Biochemist: The target is a bacterial glycosyltransferase 2-like domain-containing protein, and the sequence may cover just one domain of it. Target sequence: MRPFTLFLPVYNEEDILEQKVGDLLVYLSSLETLFEIIIVSNGSTDDTVLLGEKIARRHSQVKFFQLPQRGVGRAFKKGFSESRYDHIIFMDADLSADLSFIEKSNQLLEKNVLVLGAKIKGLQNRGIIRKLGSAVFYFSVLALMGLKYVDYAPGAKAYRRDFLRRHSEYIDDFTSFVLNLTFIAAMKKDQIIEIPIACNDRRPSRFNLFHEALSKYNGLLGLKFRQIFGKL
The binder is a nanobody, numbered here straight along its chain rather than by an antibody scheme. Starting binder: QVKLEESGGGLVQAGRSLRLSCAASEHNFSRYGLGWFRQAPGKERESVAVIFRPDGSTSYADSVKGRFTISRDNAKKTLYLQMNSLKPEDTAVYYCAAARPGGKGIDSWGQGTQVTVSS

In silico complex, binder last:
């Protein structure tokens, strides 16, 4: 199995960071492949930065960086730029997504440039509620772009580093980069795979849903414009 | 699911040593990720030590670095924690944890062993 970079964005996670990294390291210690963990704080105002720096000093497998402004896409760009391995796996720091995604996606990146974890909680899926809250957005994506994938949130996604390097201009500062990169890969006929992943995400969104939807619409319109005028 | 059983805890004076053992029930022990955790009364469970397979490296909580040593014996299917220069702040229930390759996270926790350090 190839070495991989595991990327964890954090914002004000002082309560869970040390525990979750500890749990993660025990899980990863079962693997016979090399890995690195890159943790990027994007605008934290609590002890997250202090804790992240301590964790990186203790573990040679862990790098920690901080950015002054919020933006999960900002954090992802920093983490991508600091990565040393060809497989990049994005996981939420609360480890709410099934950790088996790490090993599964690392294998799937041998033949795919993009692996989409579709976060599903069994048959009583909390994702149904989030999908309903995003229903207008989802139908717009299907109608405008022809994309059939169901989960464009940042977490539980994996990438070939060379694919990210080729398309780094489409990685926005916020949460649209998964959708943007998925559209680009689909239009270029690159290999994409979606796999189901169990998820225990119960926390309410901290972002204004209207602003999030508007930002994603602007990104989609830009990509559609480029497609129509042949600049893709 | 691997069964884990801790032993070696007890009451000990500050400055003394204890060795904790974690016996596993599975012949596949050598493939598991392993670590020690502890939980003091009224506090969250915290990581104490982890041992890595690829390079044999170890990691420790800052509070125990230099005093505690994690090791594993695959032939005996046992994980160890040597705890030297014990402090009252080390008083906690100590748990071993195991994660199987390809699992969803930490697979198993032991029942725990109490360590009490008197001043």
């Amino acid at each position: 199995m190839r070495p991989f970079t595991l990327f964890l964005p954090v914002y004000n996670e002082e309560d869970i960071l040390e525990q979750k990294v500890g749990d993660l390291l025990v899980y990863l210690s079962s693997l016979e492949t090399l890995f690195e963990i890159i943790i990027v704080s994007n605008g934290s105002t609590d002890d997250t930065v202090l804790l992240g720096e301590k964790i990186a000093r203790r573990h040679s497998q862990v790098k920690f960086f901080q950015l002054p402004q919020r933006g999960v896409g900002r954090a992802f760009k920093k983490g991508f730029s600091e990565s040393r391995y060809d497989h990049i796996i994005f996981m939420d720091a609360d480890l709410s997504a099934d950790l088996s995604f790490i090993e599964k996606s690392n294998q799937l990146l041998e033949k795919n440039v993009l692996v989409l974890g579709a976060k599903i909680k069994g048959l009583q899926n909390r994702g149904i509620i989030r999908k309903l809250g995003s229903a207008v957005f989802y139908f717009s994506v299907l109608a405008l772009m022809g994309l059939k994938y169901v989960d464009y949130a940042p977490g539980a996604k994996a990438y070939r580093r060379d694919f990210l390097r080729r398309h780094s201009e489409y990685i926005d500062d916020f949460t649209s980069f998964v959708l943007n990169l998925t559209f680009i890969a689909a239009m270029k006929k690159d290999q994409i795979i979606e796999i189901p992943i169990a998820c225990n995400d119960r926390r309410p969104s901290r972002f204004n849903l209207f602003h999030e939807a508007l930002s994603k619409y602007n990104g989609l319109l830009g990509l559609k414009f480029r497609q129509i005028f042949g600049k893709l | 699911q691997v069964k884990l059983e801790e032993s070696g805890g007890g009451l000990v004076q500050a400055g003394r040593s204890l060795r904790l053992s974690c016996a596993a029930s599975e012949h596949n022990f050598s493939r598991y990720g392993l670590g020690w955790f502890r939980q003091a009364p009224g506090k969250e469970r915290e990581s104490v030590a982890v041992i890595f397979r690829p390079d044999g490296s170890t990691s420790y909580a800052d509070s125990v670095k230099g005093r505690f040593t994690i090791s594993r014996d695959n032939a005996k299917k046992t994980l160890y924690l040597q705890m030297n220069s014990l402090k009252p702040e080390d008083t906690a229930v100590y748990y071993c944890a195991a994660a199987r390759p390809g699992g969803k996270g930490i697979d198993s926790w032991g029942q725990g062993t109490q360590v009490t350090v008197s001043s």
Where does it sit on the target?

Structural biologist: On a patch built from the target's helical residues Q19 to S30, the loop E32 to L34 just after them, F35, H59 and Q61, and a second stretch from D98 to E103. The binder's CDR2 covers S29, E32 and Q61, while CDR3 reaches Y27 and the D98 to E103 stretch. CDR1 lies close to V26 and S29. Both the structures and the binding effects are computed from modelled interfaces, not measured, so whether any of these designs really binds is unknown.

Biochemist: Start with F52Y/R100E. In CDR2, F52 packs on the target's L25, S29, F35 and Q61; in CDR3, R100 only grazes Y27 and S30. Suppose both edits were present. Would this become a poorer predicted binder?

Structural biologist: Yes, a poorer one is predicted, so the starting design stays the reference. Y52 gains an H-bond to Q61 but no longer packs on L25, and E100 touches as little as R100 did. Perhaps the added hydroxyl suits this partly greasy pocket less well, though the charge reversal at 100 could also contribute.

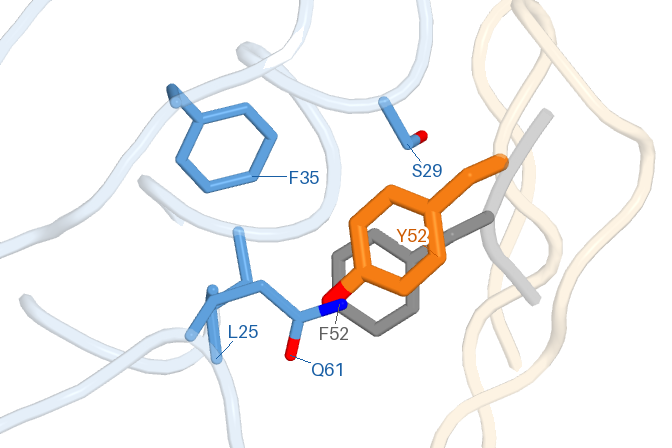
Close-up of F52Y with the target's L25, S29, F35 and Q61; the old side chain is gray, the new one orange and the target's residues blue. Each close-up shows one of several predicted models, with close polar atoms joined by dashes; the description keeps to bonds found in a majority of the models.

Biochemist: Next, G35L, at the end of CDR1. G35 has only light contact with the target's V26. True or false: G35L makes the binder a weaker predicted binder.

Structural biologist: True, it is predicted to be weaker, and the reference is unchanged. The model can't place L35 with confidence. The likely problem is size: a glycine position so near V26 may have no room for a large side chain.

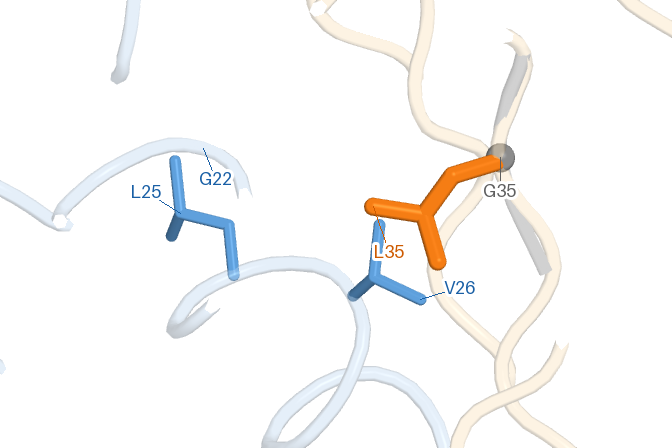
Close-up of G35L, laid onto the earlier design's pose, with the target's G22, L25 and V26.

Biochemist: Now R53Y/D55I in CDR2. R53 packs on the target's S29, S30 and E32, its side chain H-bonds to the backbone of S30, and it forms a salt bridge with E32. D55 has no steady contact. What happens to predicted affinity?

Structural biologist: Predicted affinity falls, so neither edit is kept. Y53 still packs on E32 and H-bonds to it, and pairs backbone to backbone with S29, but the salt bridge and the contacts with S30 are gone. Losing a positive charge opposite E32 is a plausible cause. I55 makes no steady contact either, though its share can't be separated.

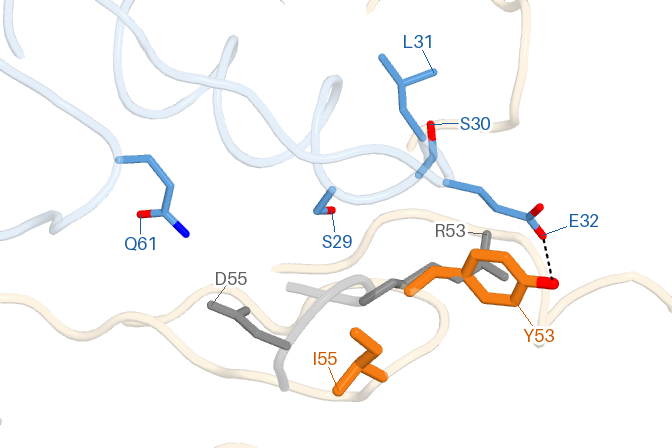
Close-up of R53Y and D55I with the target's S29, S30, L31, E32 and Q61.

Biochemist: Next door, P54M. P54 packs on the target's E32 and nothing else. Is the P54M mutant predicted to be worse than the reference?

Structural biologist: No, it's predicted to be far better, and it becomes the new reference. M54 packs on T33 and L34 of the target as well as E32. A longer, flexible side chain probably covers more of that loop than proline can. The gain comes even though A99, in CDR3, stops packing on V26.

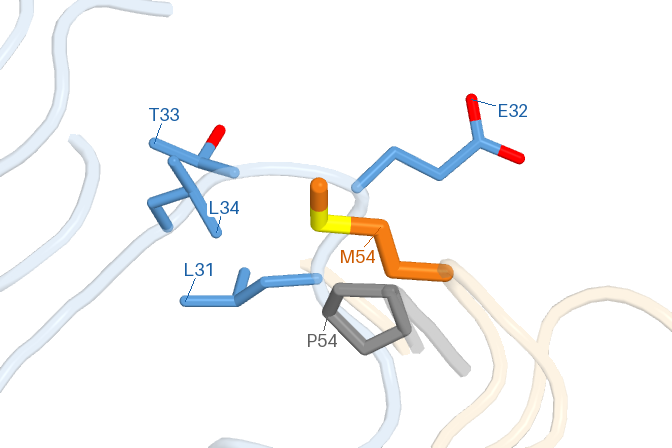
Close-up of P54M with the target's L31, E32, T33 and L34.

Biochemist: With M54 in place, take A99G in CDR3. A99 now packs on the target's Y27. How would A99G change the predicted interaction?

Structural biologist: It would weaken it greatly, according to the prediction, so A99 stays. G99 has only faint contact with V26 and S30, and the packing on Y27 is gone. Small as it is, alanine's methyl group seems to matter here.

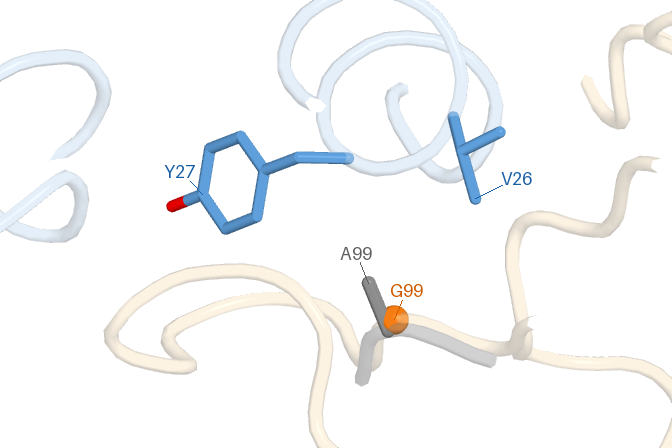
Close-up of A99G with the target's V26 and Y27.

Biochemist: Then Y32R/S59R. Y32, in CDR1, just brushes the target's S30, while S59, in CDR2, H-bonds to H59. Does the pair improve predicted binding, or is it a liability?

Structural biologist: It's a serious liability in the predictions, and the M54 design remains the reference. Neither arginine gets a reliable placement. At 59, a bulky positive side chain may be unwelcome close to the target's own R58, but the pair doesn't show which edit does the damage.

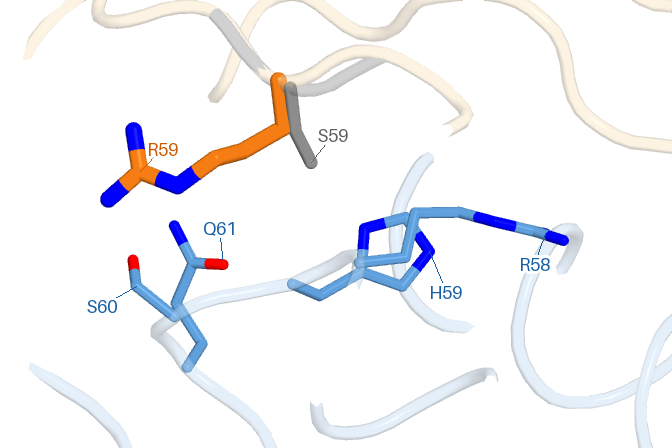
Close-up of S59R, laid onto the earlier design's pose, with the target's R58, H59, S60 and Q61.

Biochemist: Back to position 35, with G35N/R100I. G35 lies lightly against the target's V26, and R100 makes slight contact with Y27 and S30. Suppose both were present. Would the mutant be a poorer predicted binder?

Structural biologist: Yes, a much poorer one by prediction, so both edits are dropped. Neither new side chain is placed with confidence. N35 is polar where L35 was greasy, yet both are bulkier than glycine, which again points to limited space. The R100I edit may share the blame.

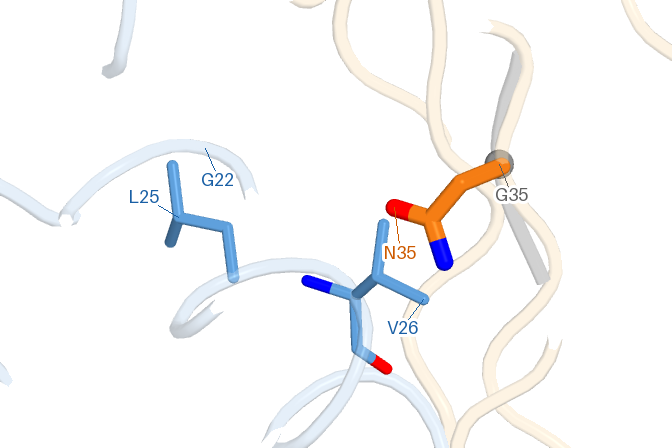
Close-up of G35N, laid onto the earlier design's pose, with the target's G22, L25 and V26.

Biochemist: R31N, in CDR1: R31 makes only marginal contact with the target's S30. True or false: R31N makes the binder a weaker predicted binder.

Structural biologist: False; predicted binding hardly shifts, and R31 is kept. N31 has the same marginal contact with S30. A side chain that does so little at the interface can probably be swapped for another polar one at little cost.

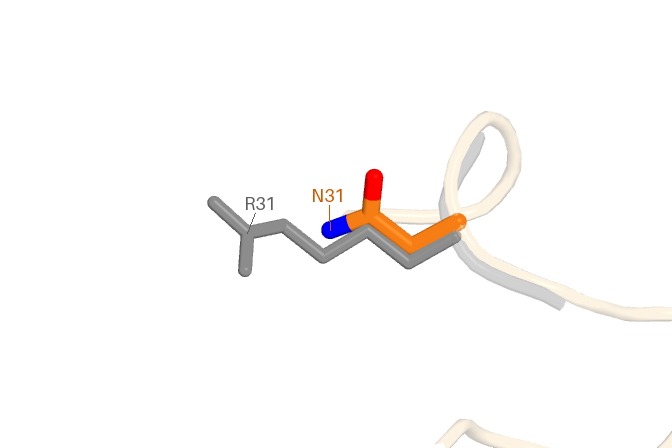
Close-up of R31N, with no target residue close enough to be drawn.

Biochemist: P101A, in CDR3. P101 packs on the target's S30. What happens to predicted affinity when alanine replaces it?

Structural biologist: It holds about steady, and the reference doesn't change. A101 gives up the packing but makes a backbone H-bond to S30. Nearby, A99 packs on V26 again and G102 makes a backbone H-bond to Y27. These gains may offset the lost proline contact.

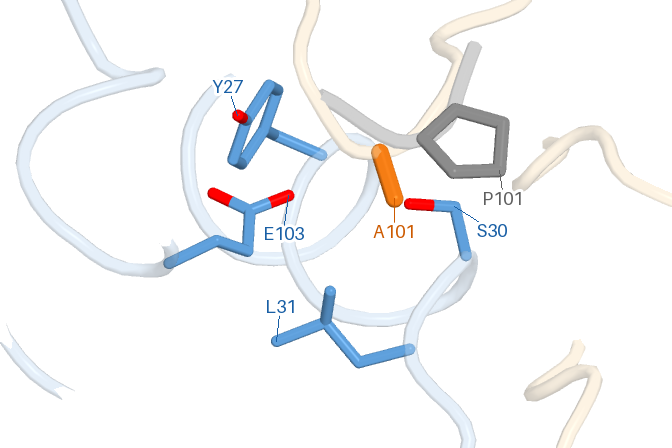
Close-up of P101A with the target's Y27, S30, L31 and E103.

Biochemist: Now two glycines at once, G33Q/G105R. G33, in CDR1, sits lightly by the target's V26, S29 and S30; G105, in CDR3, by Y27 and L99. Is this mutant predicted to be worse than the reference?

Structural biologist: Yes, far worse, and both glycines stay. Neither Q33 nor R105 has a dependable modelled position. Both edits put a large side chain where there was none, so crowding is the natural suspicion, but this mutant can't say at which site.

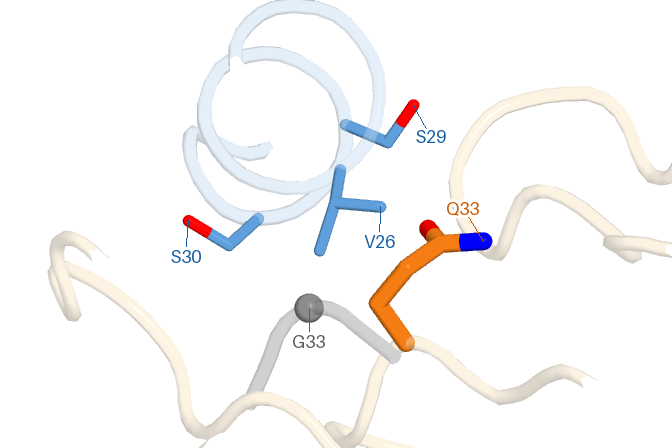
Close-up of G33Q with the target's V26, S29 and S30.

Biochemist: F52L/R53T, in CDR2. F52 packs on the target's L25, S29, F35 and Q61. R53 packs on S30 and E32, keeps its salt bridge with E32, H-bonds through its side chain to the backbone of S30, and pairs backbone to backbone with S29. How would the two edits change the predicted interaction?

Structural biologist: They would weaken it severely, so F52 and R53 both remain. Neither replacement is confidently placed. Together they remove an aromatic ring and a positive charge, either of which could be costly, and the two effects can't be told apart.

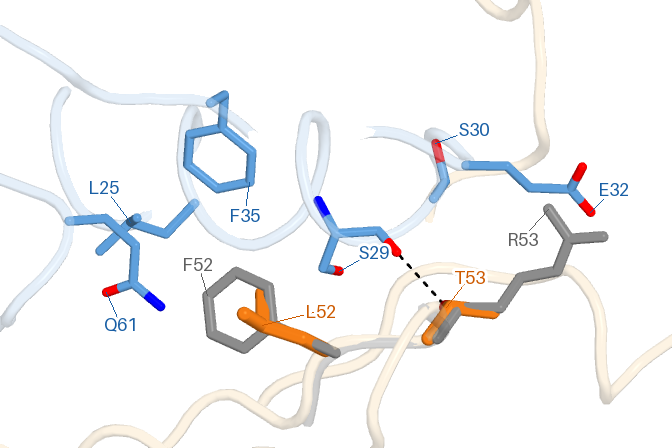
Close-up of F52L and R53T with the target's L25, S29, S30, E32, F35 and Q61.

Biochemist: G35S/G103L next. G35 is lightly placed against the target's V26. G103, in CDR3, uses its backbone to H-bond to Y27 and to the backbone of S100. Does this pair improve predicted binding, or is it a liability?

Structural biologist: A heavy liability, by prediction, and the reference stands. S35 packs on V26, and L103 packs on the target's L28, L31 and I102, but the backbone H-bonds at 103 disappear. So do three contacts elsewhere: the binder's L34 to S29, F37 to G22, and R45 to D23. The new greasy contacts probably don't repay that loss, whichever edit causes it.

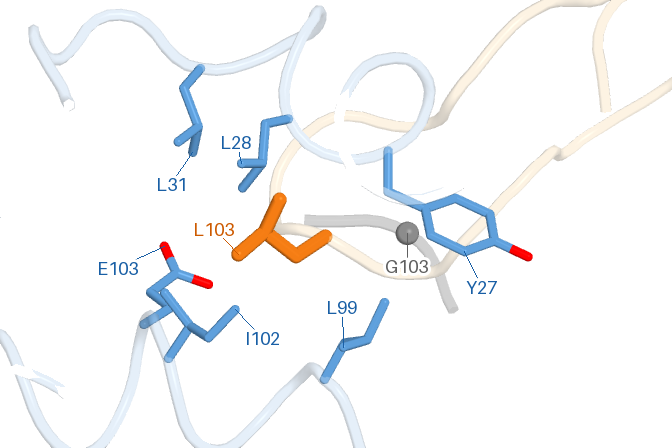
Close-up of G103L, the old binder laid onto the new pose, with the target's Y27, L28, L31, L99, I102 and E103.

Biochemist: Another at that glycine: R31L/G103V. R31 scarcely meets the target's S30, and G103 holds its backbone H-bonds to Y27 and S100. Suppose both edits were present. Would the predicted binder be poorer?

Structural biologist: Yes, much poorer, so neither is adopted. L31 still scarcely meets S30. V103 loses both H-bonds and has only loose contact with Y27, D98 and S100, although A99 now packs on V26 and P101 on the target's L31. The lost backbone H-bonds are the likelier cause, but L31 isn't tested alone.

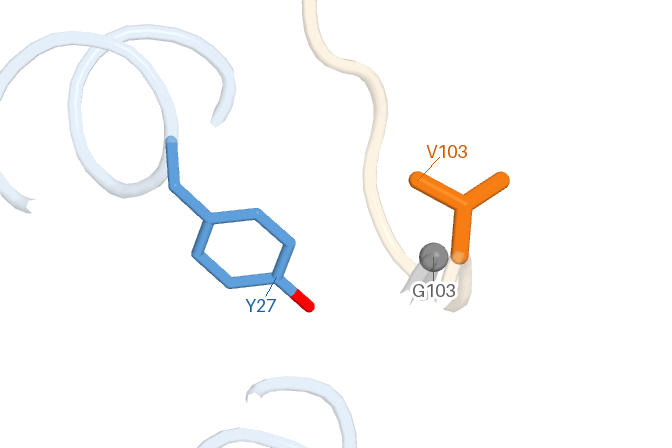
Close-up of G103V with the target's Y27.

Biochemist: G33L, by itself this time. G33 has slight contact with the target's V26, S29 and S30. True or false: it makes the binder a weaker predicted binder.

Structural biologist: True, and by a wide margin in the predictions; G33 is retained. L33 has no trustworthy placement. With no second edit to blame, position 33 itself appears intolerant of a big side chain.

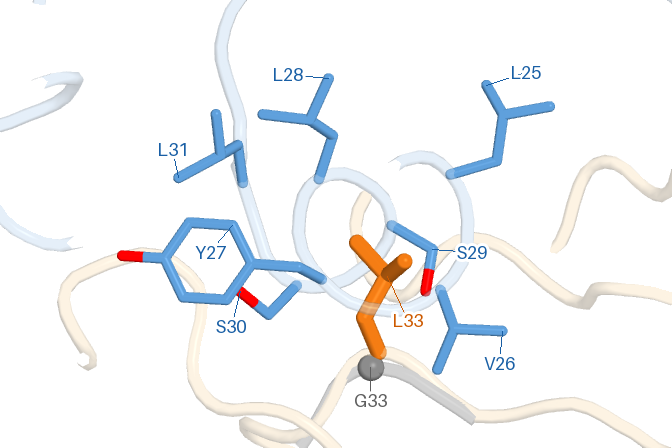
Close-up of G33L, laid onto the earlier design's pose, with the target's L25, V26, Y27, L28, S29, S30 and L31.

Biochemist: F52H/G105W. F52 packs on the target's L25, S29, F35 and Q61, and G105 lies loosely by Y27 and L99. What happens to predicted affinity?

Structural biologist: It falls steeply, and the reference keeps F52 and G105. Neither new side chain is confidently positioned. Histidine is more polar than phenylalanine, and tryptophan is far larger than glycine; either change could hurt, and nothing here separates them.

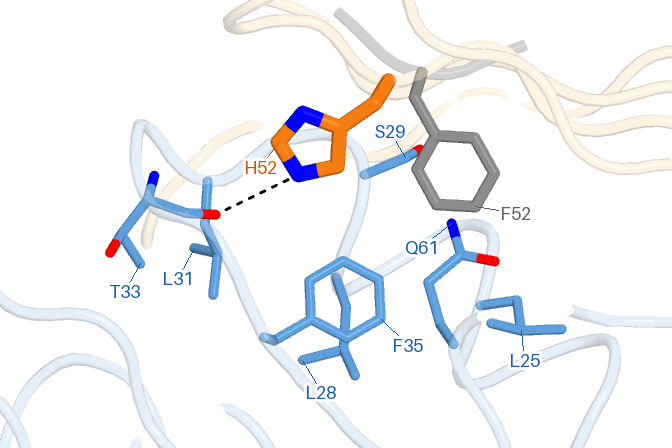
Close-up of F52H with the target's L25, L28, S29, L31, T33, F35 and Q61.

Biochemist: M54R/G103S. M54 packs on the target's E32, T33 and L34, and G103 makes its backbone H-bonds to Y27 and S100. Is this mutant predicted to be worse than the reference?

Structural biologist: No, it's predicted to be better, and both edits carry forward. R54 packs on the same three residues, and S103 keeps both backbone H-bonds. The listed contacts therefore don't explain the gain. Arginine's positive charge near E32 may help, though no salt bridge is seen between them, and serine's share is unknown.

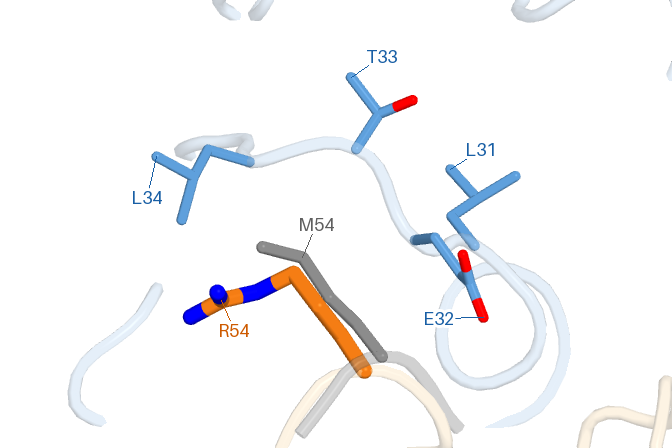
Close-up of M54R with the target's L31, E32, T33 and L34.

Biochemist: Which design is the best overall, then?

Structural biologist: This one, carrying P54R/G103S relative to the start and predicted to be a far better binder than it. Final binder: QVKLEESGGGLVQAGRSLRLSCAASEHNFSRYGLGWFRQAPGKERESVAVIFRRDGSTSYADSVKGRFTISRDNAKKTLYLQMNSLKPEDTAVYYCAAARPGSKGIDSWGQGTQVTVSS

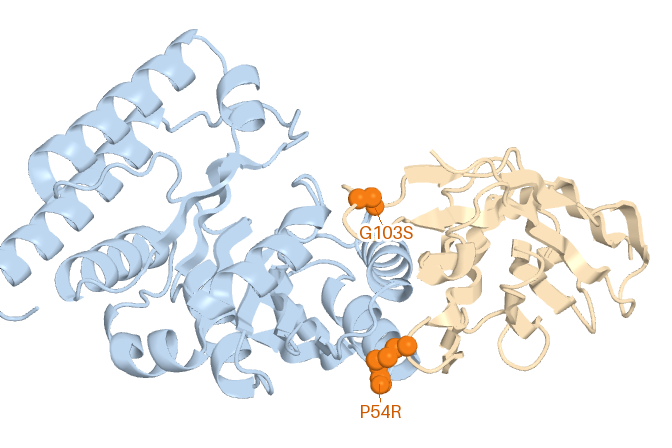
The whole final complex, target pale blue and binder pale orange, with the side chains that differ from the start as orange spheres.

Biochemist: What does this target want from a binder?

Structural biologist: The predictions favor a CDR2 that grips the loop after the first helix. Position 54 needs a long side chain that can lie across E32, T33 and L34; methionine does this well, and arginine, tested alongside G103S, looks at least compatible. Position 53 favors arginine, which pairs with E32 and reaches S30, and position 52 favors phenylalanine against L25, S29, F35 and Q61. Every replacement tried at 52 or 53 is predicted to do worse, though always with a second edit present.

In CDR3, keep alanine at 99 for its packing on Y27. At 103, keep a small residue that preserves the backbone H-bonds to Y27 and S100: serine is compatible with them, while the leucine and valine mutants lose them. In CDR1, leave 33 and 35 as glycine, since a large side chain at either is predicted to hurt even when it is the only edit. Glycine at 105 is also the safer choice, though it was never tested alone. Positions 31 and 101 look more forgiving, at least toward R31N and P101A. Above all, avoid filling the tight glycine positions for the sake of extra contact, and avoid giving up the positive charge that faces E32.